A tryptophan set in a β-strand, with a glutamate on the neighbouring stretch of chain, was the landmark of this site on ribosomal silencing factor RsfS from the Cyanobacteriota/Melainabacteria group. The binder was a 112-residue nanobody. Every structure and every effect on binding described here was computed rather than measured.

Target sequence: MENREKLADLEKAEGESLREQRDTSDARLAAYAAANACEEKKAKSVVVLDVSKVTLLADYFVIAGAESAAQVRAIVDNVDDKLRGLGSKPKSIEGKGEGRWVLLDFGHVIVHVLQEKERSFYKIEQFWNHALIVDRQDWVQD

Starting nanobody, numbered sequentially along its chain: EVQLVESGGGLVQAGGSLRLSCVASGIKIVFHIMAWYRQPPGNERDWVATIFLELTDYADSVKGRFTVSRDNAKNTLYLQMNSLEPEDTATYYCWDDLQDIWGQGTLVTVSS

Structure prediction before any mutation:
């Protein structure tokens, strides 16, 4: 906790300076759109993480669960479609062929879609500082 | 094909140090949750350390002695092991959470 809080404070200050030079709302809008695209396909346990205060490598993670490989791919396709509508194309997509766990890298937004039965998803949630989690009420669409 | 290949294991005396490497291919590990596990002879596989971005977490038994890190340019996960004890003797495995895959393991033997 000590080193992570200190690192987060330092990166927060640096990140805020960099954000003054660019539109800081685009990553948030994309992350929220991705989260809602996951819910449109009945994804489970959708979580949005604001990592902008702990790293400069990305601003948001979106993590969504699915019950099957087919549902994973449907979620991934919908996320891709919605973010393309916002002008965002993925830099890469990993894992799509198998449909167990797919990672979509949109640059400042990283989307993880994985089957719920994977114990790995549970470990990801244990790893997160709860302070990074964006309240669902802040991103969910009516 | 996604592969994880560990290396750096060997025989070391108590109090010594080793650095293990896990080279990944077929994936970019920078945004993955990755971990080190170890399996002592005749025992189950135990969690050692996890890394996600700049965040790390460690088993109590290795805290302060082991450091997990990542070199994004080399797509390699590391485990720096210091102040080794005979109880650290095990086969060490790296694991990629996203792919749910393991390396082949690398044996570390710590002699008294």
């Amino acid at each position: 906790m000590e080193n992570r809080e200190k690192l987060a404070d330092l990166e927060k200050a640096e990140g805020e300076s960099l954000r003054e030079q660019r539109d800081t709302s685009d990553a948030r809008l994309a992350a929220y759109a991705a989260a809602n695209a996951c819910e449109e396909k009945k994804a489970k346990s959708v979580v949005v993480l604001d990592v902008s205060k702990v790293t400069l490598l990305a601003d948001y993670f979106v993590i969504a669960g699915a019950e099957s490989a087919a549902q994973v791919r449907a979620i991934v396709d919908n996320v891709d479609d919605k973010l393309r509508g916002l002008g965002s194309k993925p830099k890469s997509i990993e894992g799509k062929g198998e449909g167990r766990w797919v990672l979509l890298d949109f640059g400042h937004v990283i989307v993880h879609v994985l089957q719920e039965k994977e114990r790995s998803f549970y470990k990801i949630e244990q790893f997160w500082n709860h302070a990074l989690i964006v309240d669902r009420q802040d991103w969910v669409q009516d | 094909e996604v592969q994880l290949v560990e290396s750096g294991g060997g025989l070391v005396q108590a109090g010594g140090s080793l650095r293990l490497s896990c080279v990944a291919s077929g994936i970019k590990i920078v945004f993955h949750i990755m971990a080190w596990y170890r399996q002592p002879p005749g025992n189950e596989r135990d969690w050692v350390a996890t890394i996600f971005l700049e965040l790390t977490d460690y088993a109590d038994s290795v805290k302060g002695r082991f450091t997990v890190s990542r070199d994004n340019a080399k797509n390699t996960l590391y485990l720096q092991m210091n102040s080794l004890e005979p109880e650290d003797t095990a086969t060490y495995y790296c694991w990629d959470d996203l792919q749910d895959i393991w390396g082949q393991g690398t044996l570390v033997t710590v002699s008294s």

At the outset, CDR3 lay against that tryptophan, target W101. CDR1 met target E94 and a hydrophobic patch around F61, while CDR2 reached the target's helical F127 and W128. Each variant was made from the best design so far, the incumbent.

The D57L variant, modelled in complex with the target, was seemingly a weaker binder than the start and was dropped. Both side chains at this CDR2 position rested on target F127. Binder F52 lost target W128, but contacts formed elsewhere, leaving the cause unclear.

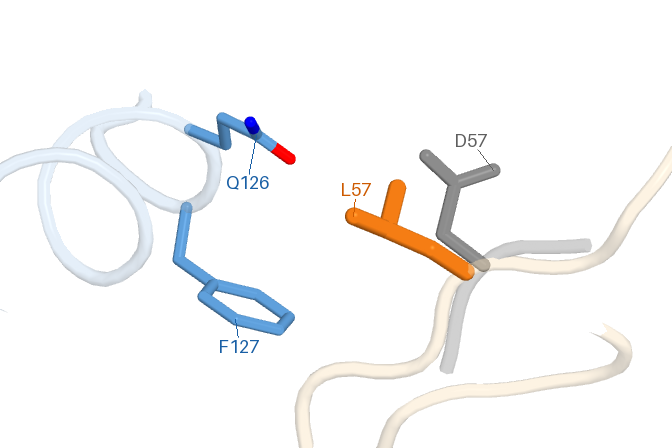
D57L near target Q126 and F127, with the old side chain gray, the new one orange and target residues blue. Here and below, any dashes link polar atoms that lie close in one sampled model; the description keeps to bonds found in a majority of the models.

K28R/V30Q yielded a binder predicted to grip more firmly, and it became the incumbent. In CDR1, K28 had offered a backbone hydrogen bond to target E94; arginine formed salt bridges with target E94 and D105 and hydrogen-bonded to S92. Binder Q30, like valine, lay against target L57. The broad guanidinium group plausibly suited the acidic patch, although neither change was tested alone.

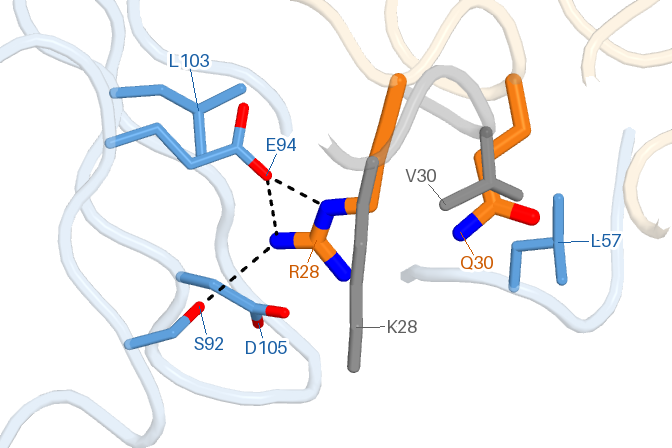
K28R/V30Q with target L57, S92, E94 and D105.

With I27K, the binder performed like the incumbent in the calculation. This CDR1 residue moved from target W101 to E94 as the pose shifted, and binder I33 picked up the tryptophan, perhaps in compensation. Isoleucine was retained.

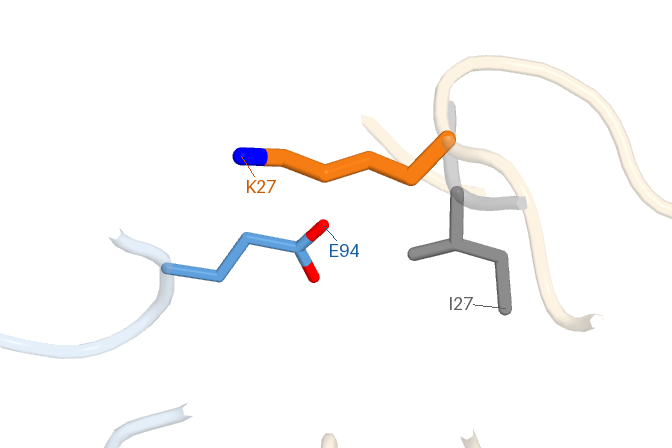
I27K beside target E94, with the old binder laid onto the new pose.

According to the structural model, Q30E/I33N decreased binding, and the pair was discarded. Binder E30 brought a negative charge close to target D105, while N33 gave up isoleucine's contact with target I124 and found no steady partner. Repulsion, lost hydrophobic packing or both could explain the cost of these CDR1 changes.

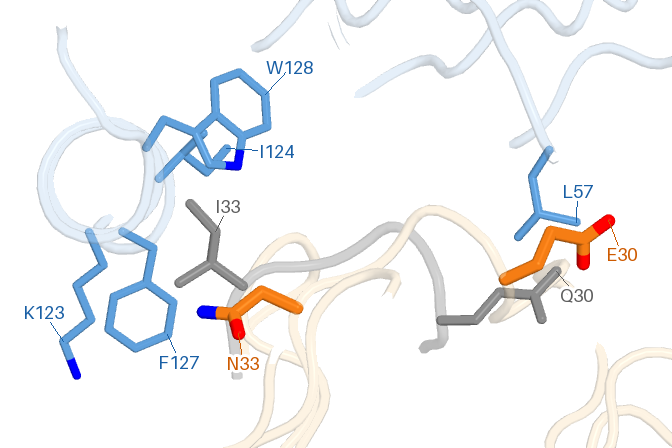
Q30E/I33N with target L57, I124, F127 and W128.

Carrying F52L, the binder was essentially unchanged in predicted binding. Leucine in this CDR2 position kept target F127 and W128 but no longer reached L49 or F61, suggesting that a smaller hydrophobic group could suffice. Phenylalanine stayed.

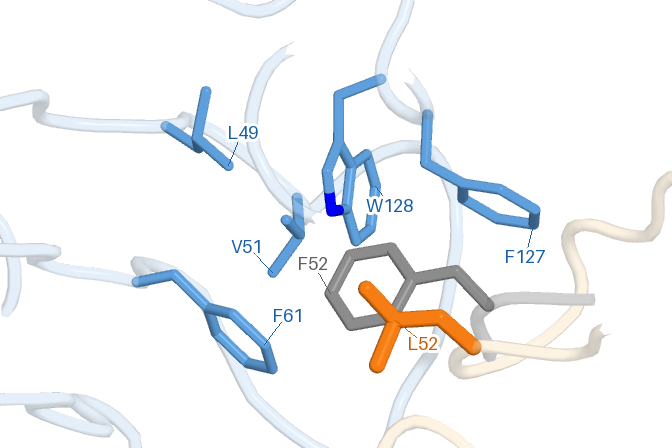
F52L among target L49, F61, F127 and W128.

In silico, the affinity of F52Y/D100G declined, and neither change was kept. Binder Y52 lost target L49 and F61, while CDR3 position 100 only grazed the target before and after. The pose shifted, loosening other CDR2 contacts and bringing binder D57 near the like-charged target E2. Since leucine had shed the same contacts at position 52 harmlessly, the shift may have mattered more.

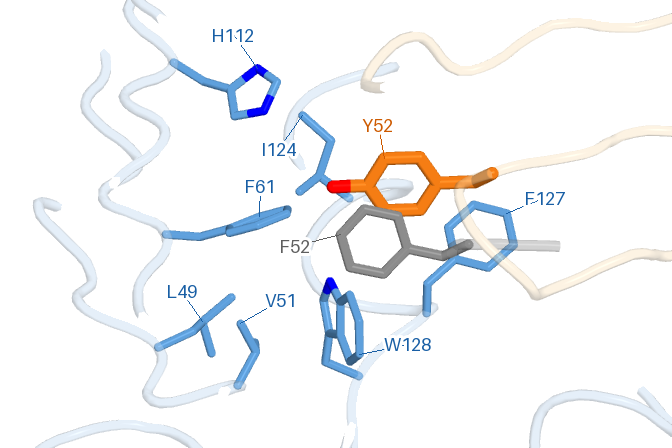
F52Y among target L49, F61, F127 and W128.

Modelled on the target, F31Y appeared to be a stronger binder and became the incumbent. The CDR1 ring still lay against target F61, L103 and I110, and the backbone hydrogen bond to target H112 persisted. These unchanged contacts did not explain the benefit of the hydroxyl.

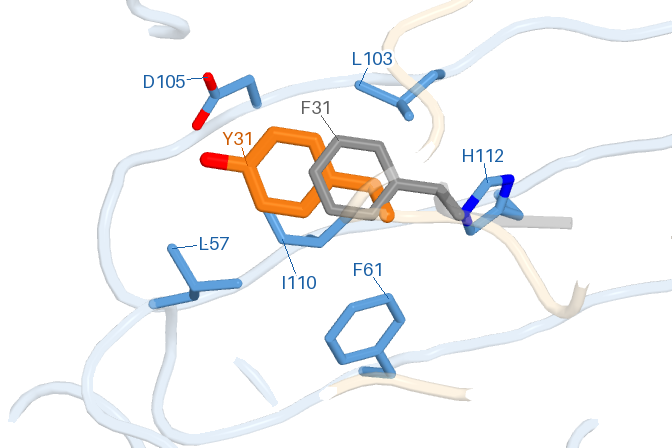
F31Y with target F61, L103, I110 and H112.

Y31A/D100Q gave a binder expected to hold far less firmly, and it was set aside. Of tyrosine's partners, alanine kept only target I110, and binder Q100 lost the salt bridge that aspartate made to target R119 in the incumbent. The pose moved, and binder R28 lost bonds to target S92 and E94. Removing the ring probably left a hollow, though the lost charge may have contributed.

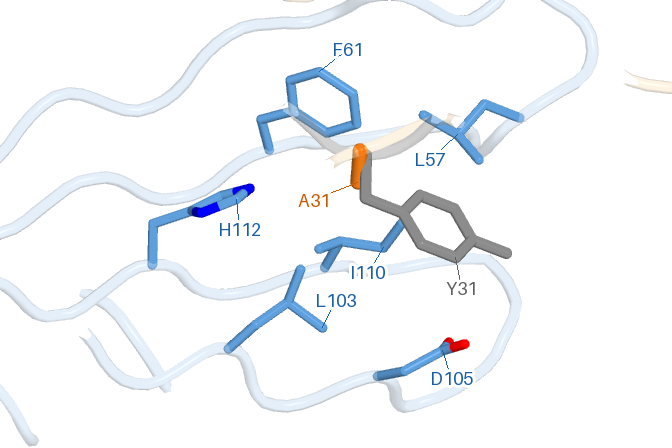
Y31A with target F61, L103, I110 and H112.

Q99A outperformed the incumbent in predicted binding and was carried forward. Alanine in CDR3 touched target W101, as glutamine had. Elsewhere, binder R28 and H32 gained hydrogen bonds to target E94 and binder Y31 reached target L57, while binder W95 and D97 left target K123. The smaller side chain may have let CDR1 settle more closely.

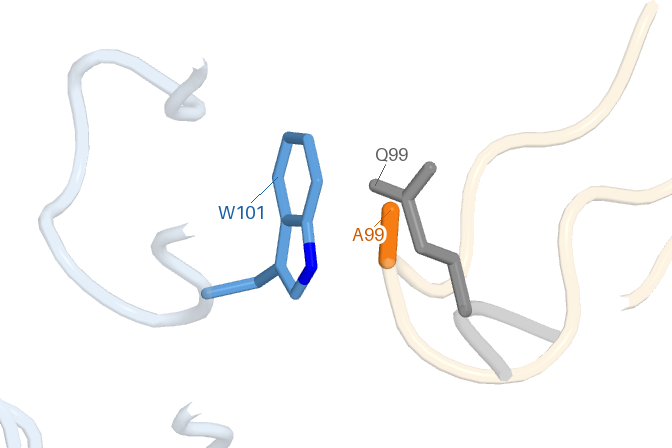
Q99A beside target W101.

The model indicated that I27Y/D97L left binding about the same, so the incumbent stood. Binder Y27 kept target W101 but not E94. In CDR3, position 97 traded a backbone hydrogen bond to target K117 and contact with F121 for packing against K123 and I124, apparently an even exchange overall.

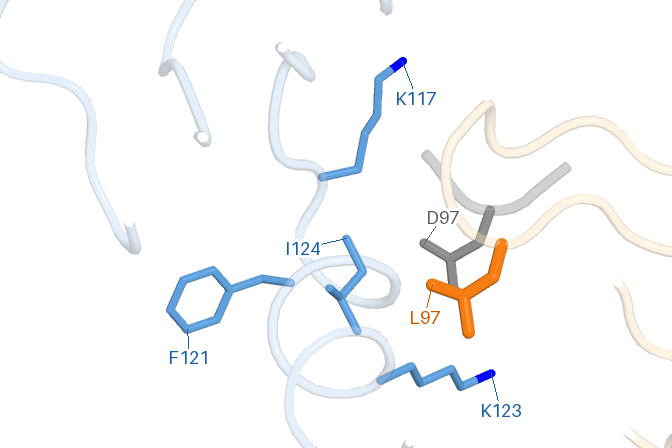
D97L with target K117, F121, K123 and I124.

With I27S, computed binding was much as before, and the change was not adopted. Serine stayed against target W101 and hydrogen-bonded to target E94, while binder H32 lost its own bond to that glutamate. One donor may simply have replaced another.

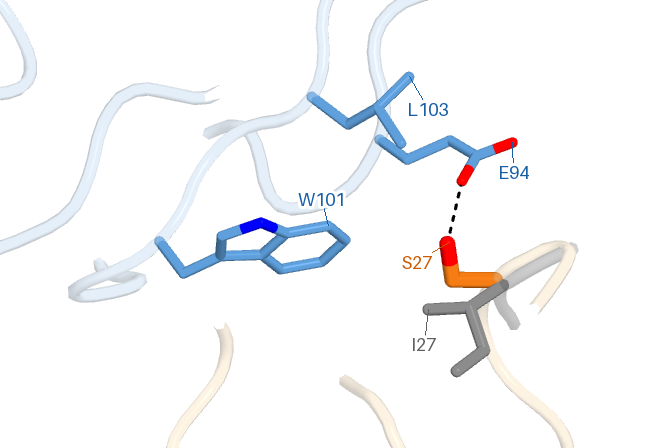
I27S with target E94, W101 and L103.

The predicted affinity of G26L/Y31P fell far below the incumbent's, and the pair was rejected. Binder G26 had only brushed target E94, whereas Y31 had covered the hydrophobic patch and bonded through its backbone to target H112. The variant could not be placed reliably. Proline lacks an aromatic ring and an amide hydrogen, and replacing glycine restricts a backbone, so either change might have distorted CDR1.

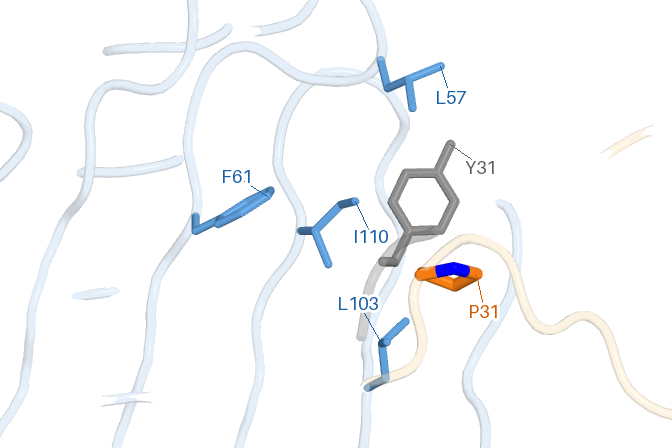
Y31P with target L57, F61, L103 and I110.

G26F/F52T, modelled with the target, seemed a far weaker binder and was not kept. No dependable pose emerged from which to read new contacts. Threonine may have been too small and polar to replace binder F52 among target L49, F61, F127 and W128, but the loss of G26 again confounded the interpretation.

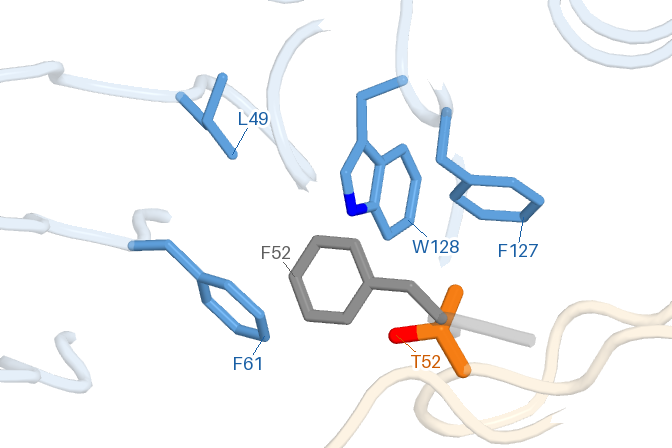
F52T among target L49, F61, F127 and W128.

F52W produced a binder predicted to grip far less firmly, so phenylalanine remained. The indole reached target V51 and L132 but left F127. Binder Y31 lost target L57 and its bond to H112, and binder I33 lost target W128. The larger ring seemingly gained its reach by displacing CDR1.

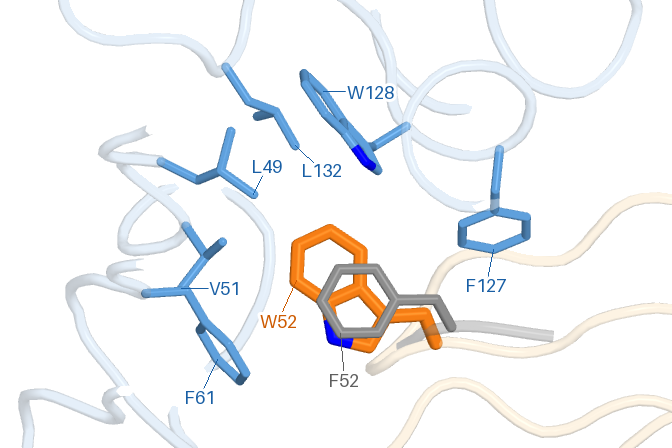
F52W with target V51, F61, F127, W128 and L132.

Assessed computationally, H32Y performed like the incumbent and did not replace it. Tyrosine reproduced the CDR1 histidine's hydrogen bond to target E94 and its packing against W101, L103 and H112. Either polar ring appeared able to do this job.

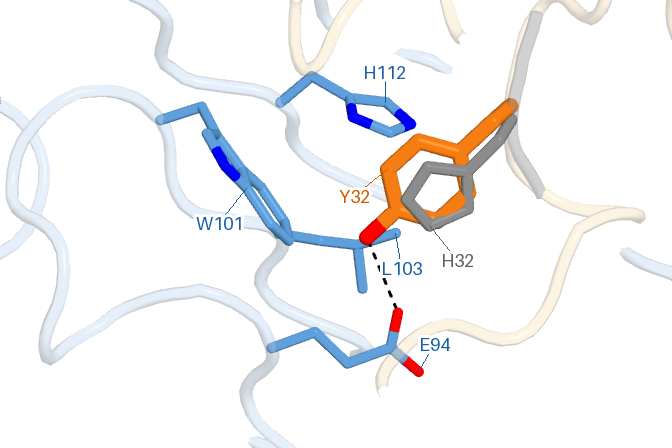
H32Y with target E94, W101, L103 and H112.

In the structural model, H32F/L98F reduced binding and was dropped. Binder F32 preserved the packing but could not hydrogen-bond to target E94, and binder R28 lost its backbone bond there too. In CDR3, F98 added target I124 to leucine's partners, I63, H112 and L114. The lost polar contacts were a plausible cause, although crowding by F98 could not be excluded.

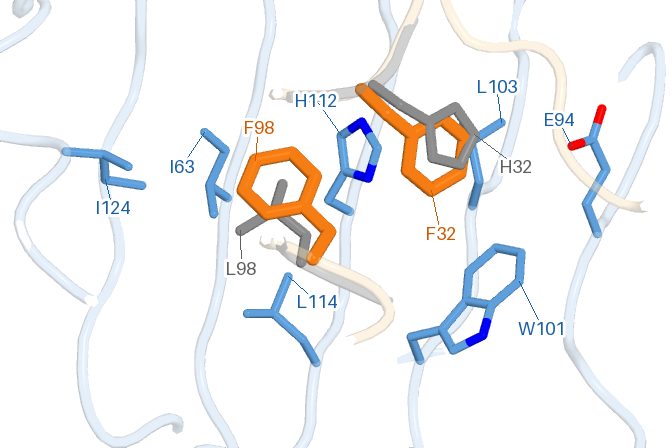
H32F/L98F with target I63, E94, W101, H112, L114 and I124.

Bearing T50W, the binder was effectively unchanged in predicted binding, and threonine was retained. This CDR2 position kept target F127 and exchanged F121 for I124, so the extra bulk seemed to be accommodated without benefit.

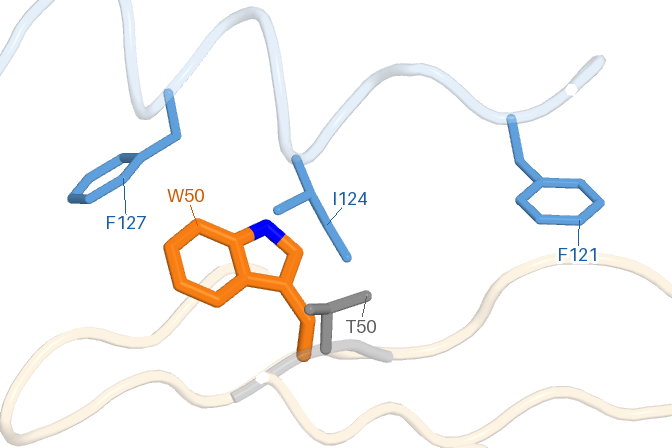
T50W with target F121, I124 and F127.

The best design overall carried K28R/V30Q/F31Y/Q99A. It ranked far above the start in predicted binding, and its interface was modelled with confidence.

Final sequence: EVQLVESGGGLVQAGGSLRLSCVASGIRIQYHIMAWYRQPPGNERDWVATIFLELTDYADSVKGRFTVSRDNAKNTLYLQMNSLEPEDTATYYCWDDLADIWGQGTLVTVSS

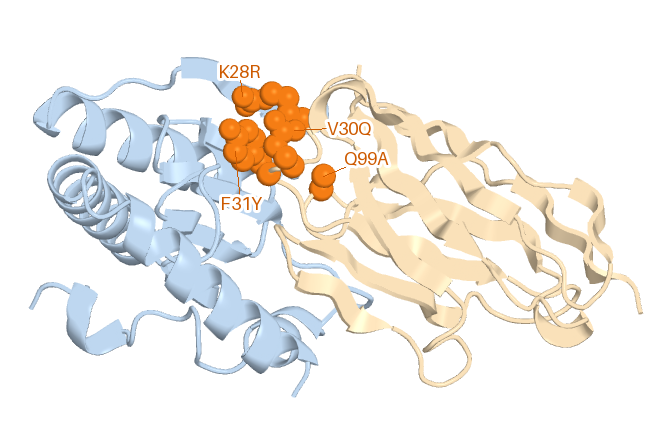
The final complex, with the target pale blue, the binder pale orange and side chains that differ from the start as orange spheres.

The predictions favored a binder that paired polar recognition of the target's strands with well-sized hydrophobic groups. In CDR1, that meant arginine at 28, introduced together with glutamine at 30, facing target S92, E94 and D105; tyrosine at 31 over target L57, F61 and I110; and a hydrogen-bonding ring at 32. Binder I33 and L98 supplied aliphatic packing. Position 52 suited phenylalanine or leucine against target F127 and W128, and position 99 did better with a small alanine beside target W101. Binder positions 27, 50 and 97 accepted quite different side chains without gain.

The clearest thing to avoid was tryptophan at binder position 52, followed by leucine at 57. Paired changes argued, less specifically, against removing the ring at 31, replacing G26, placing an acid near target D105, making binder positions 33 or 52 more polar, or giving up hydrogen bonds to target E94 with nothing in their place.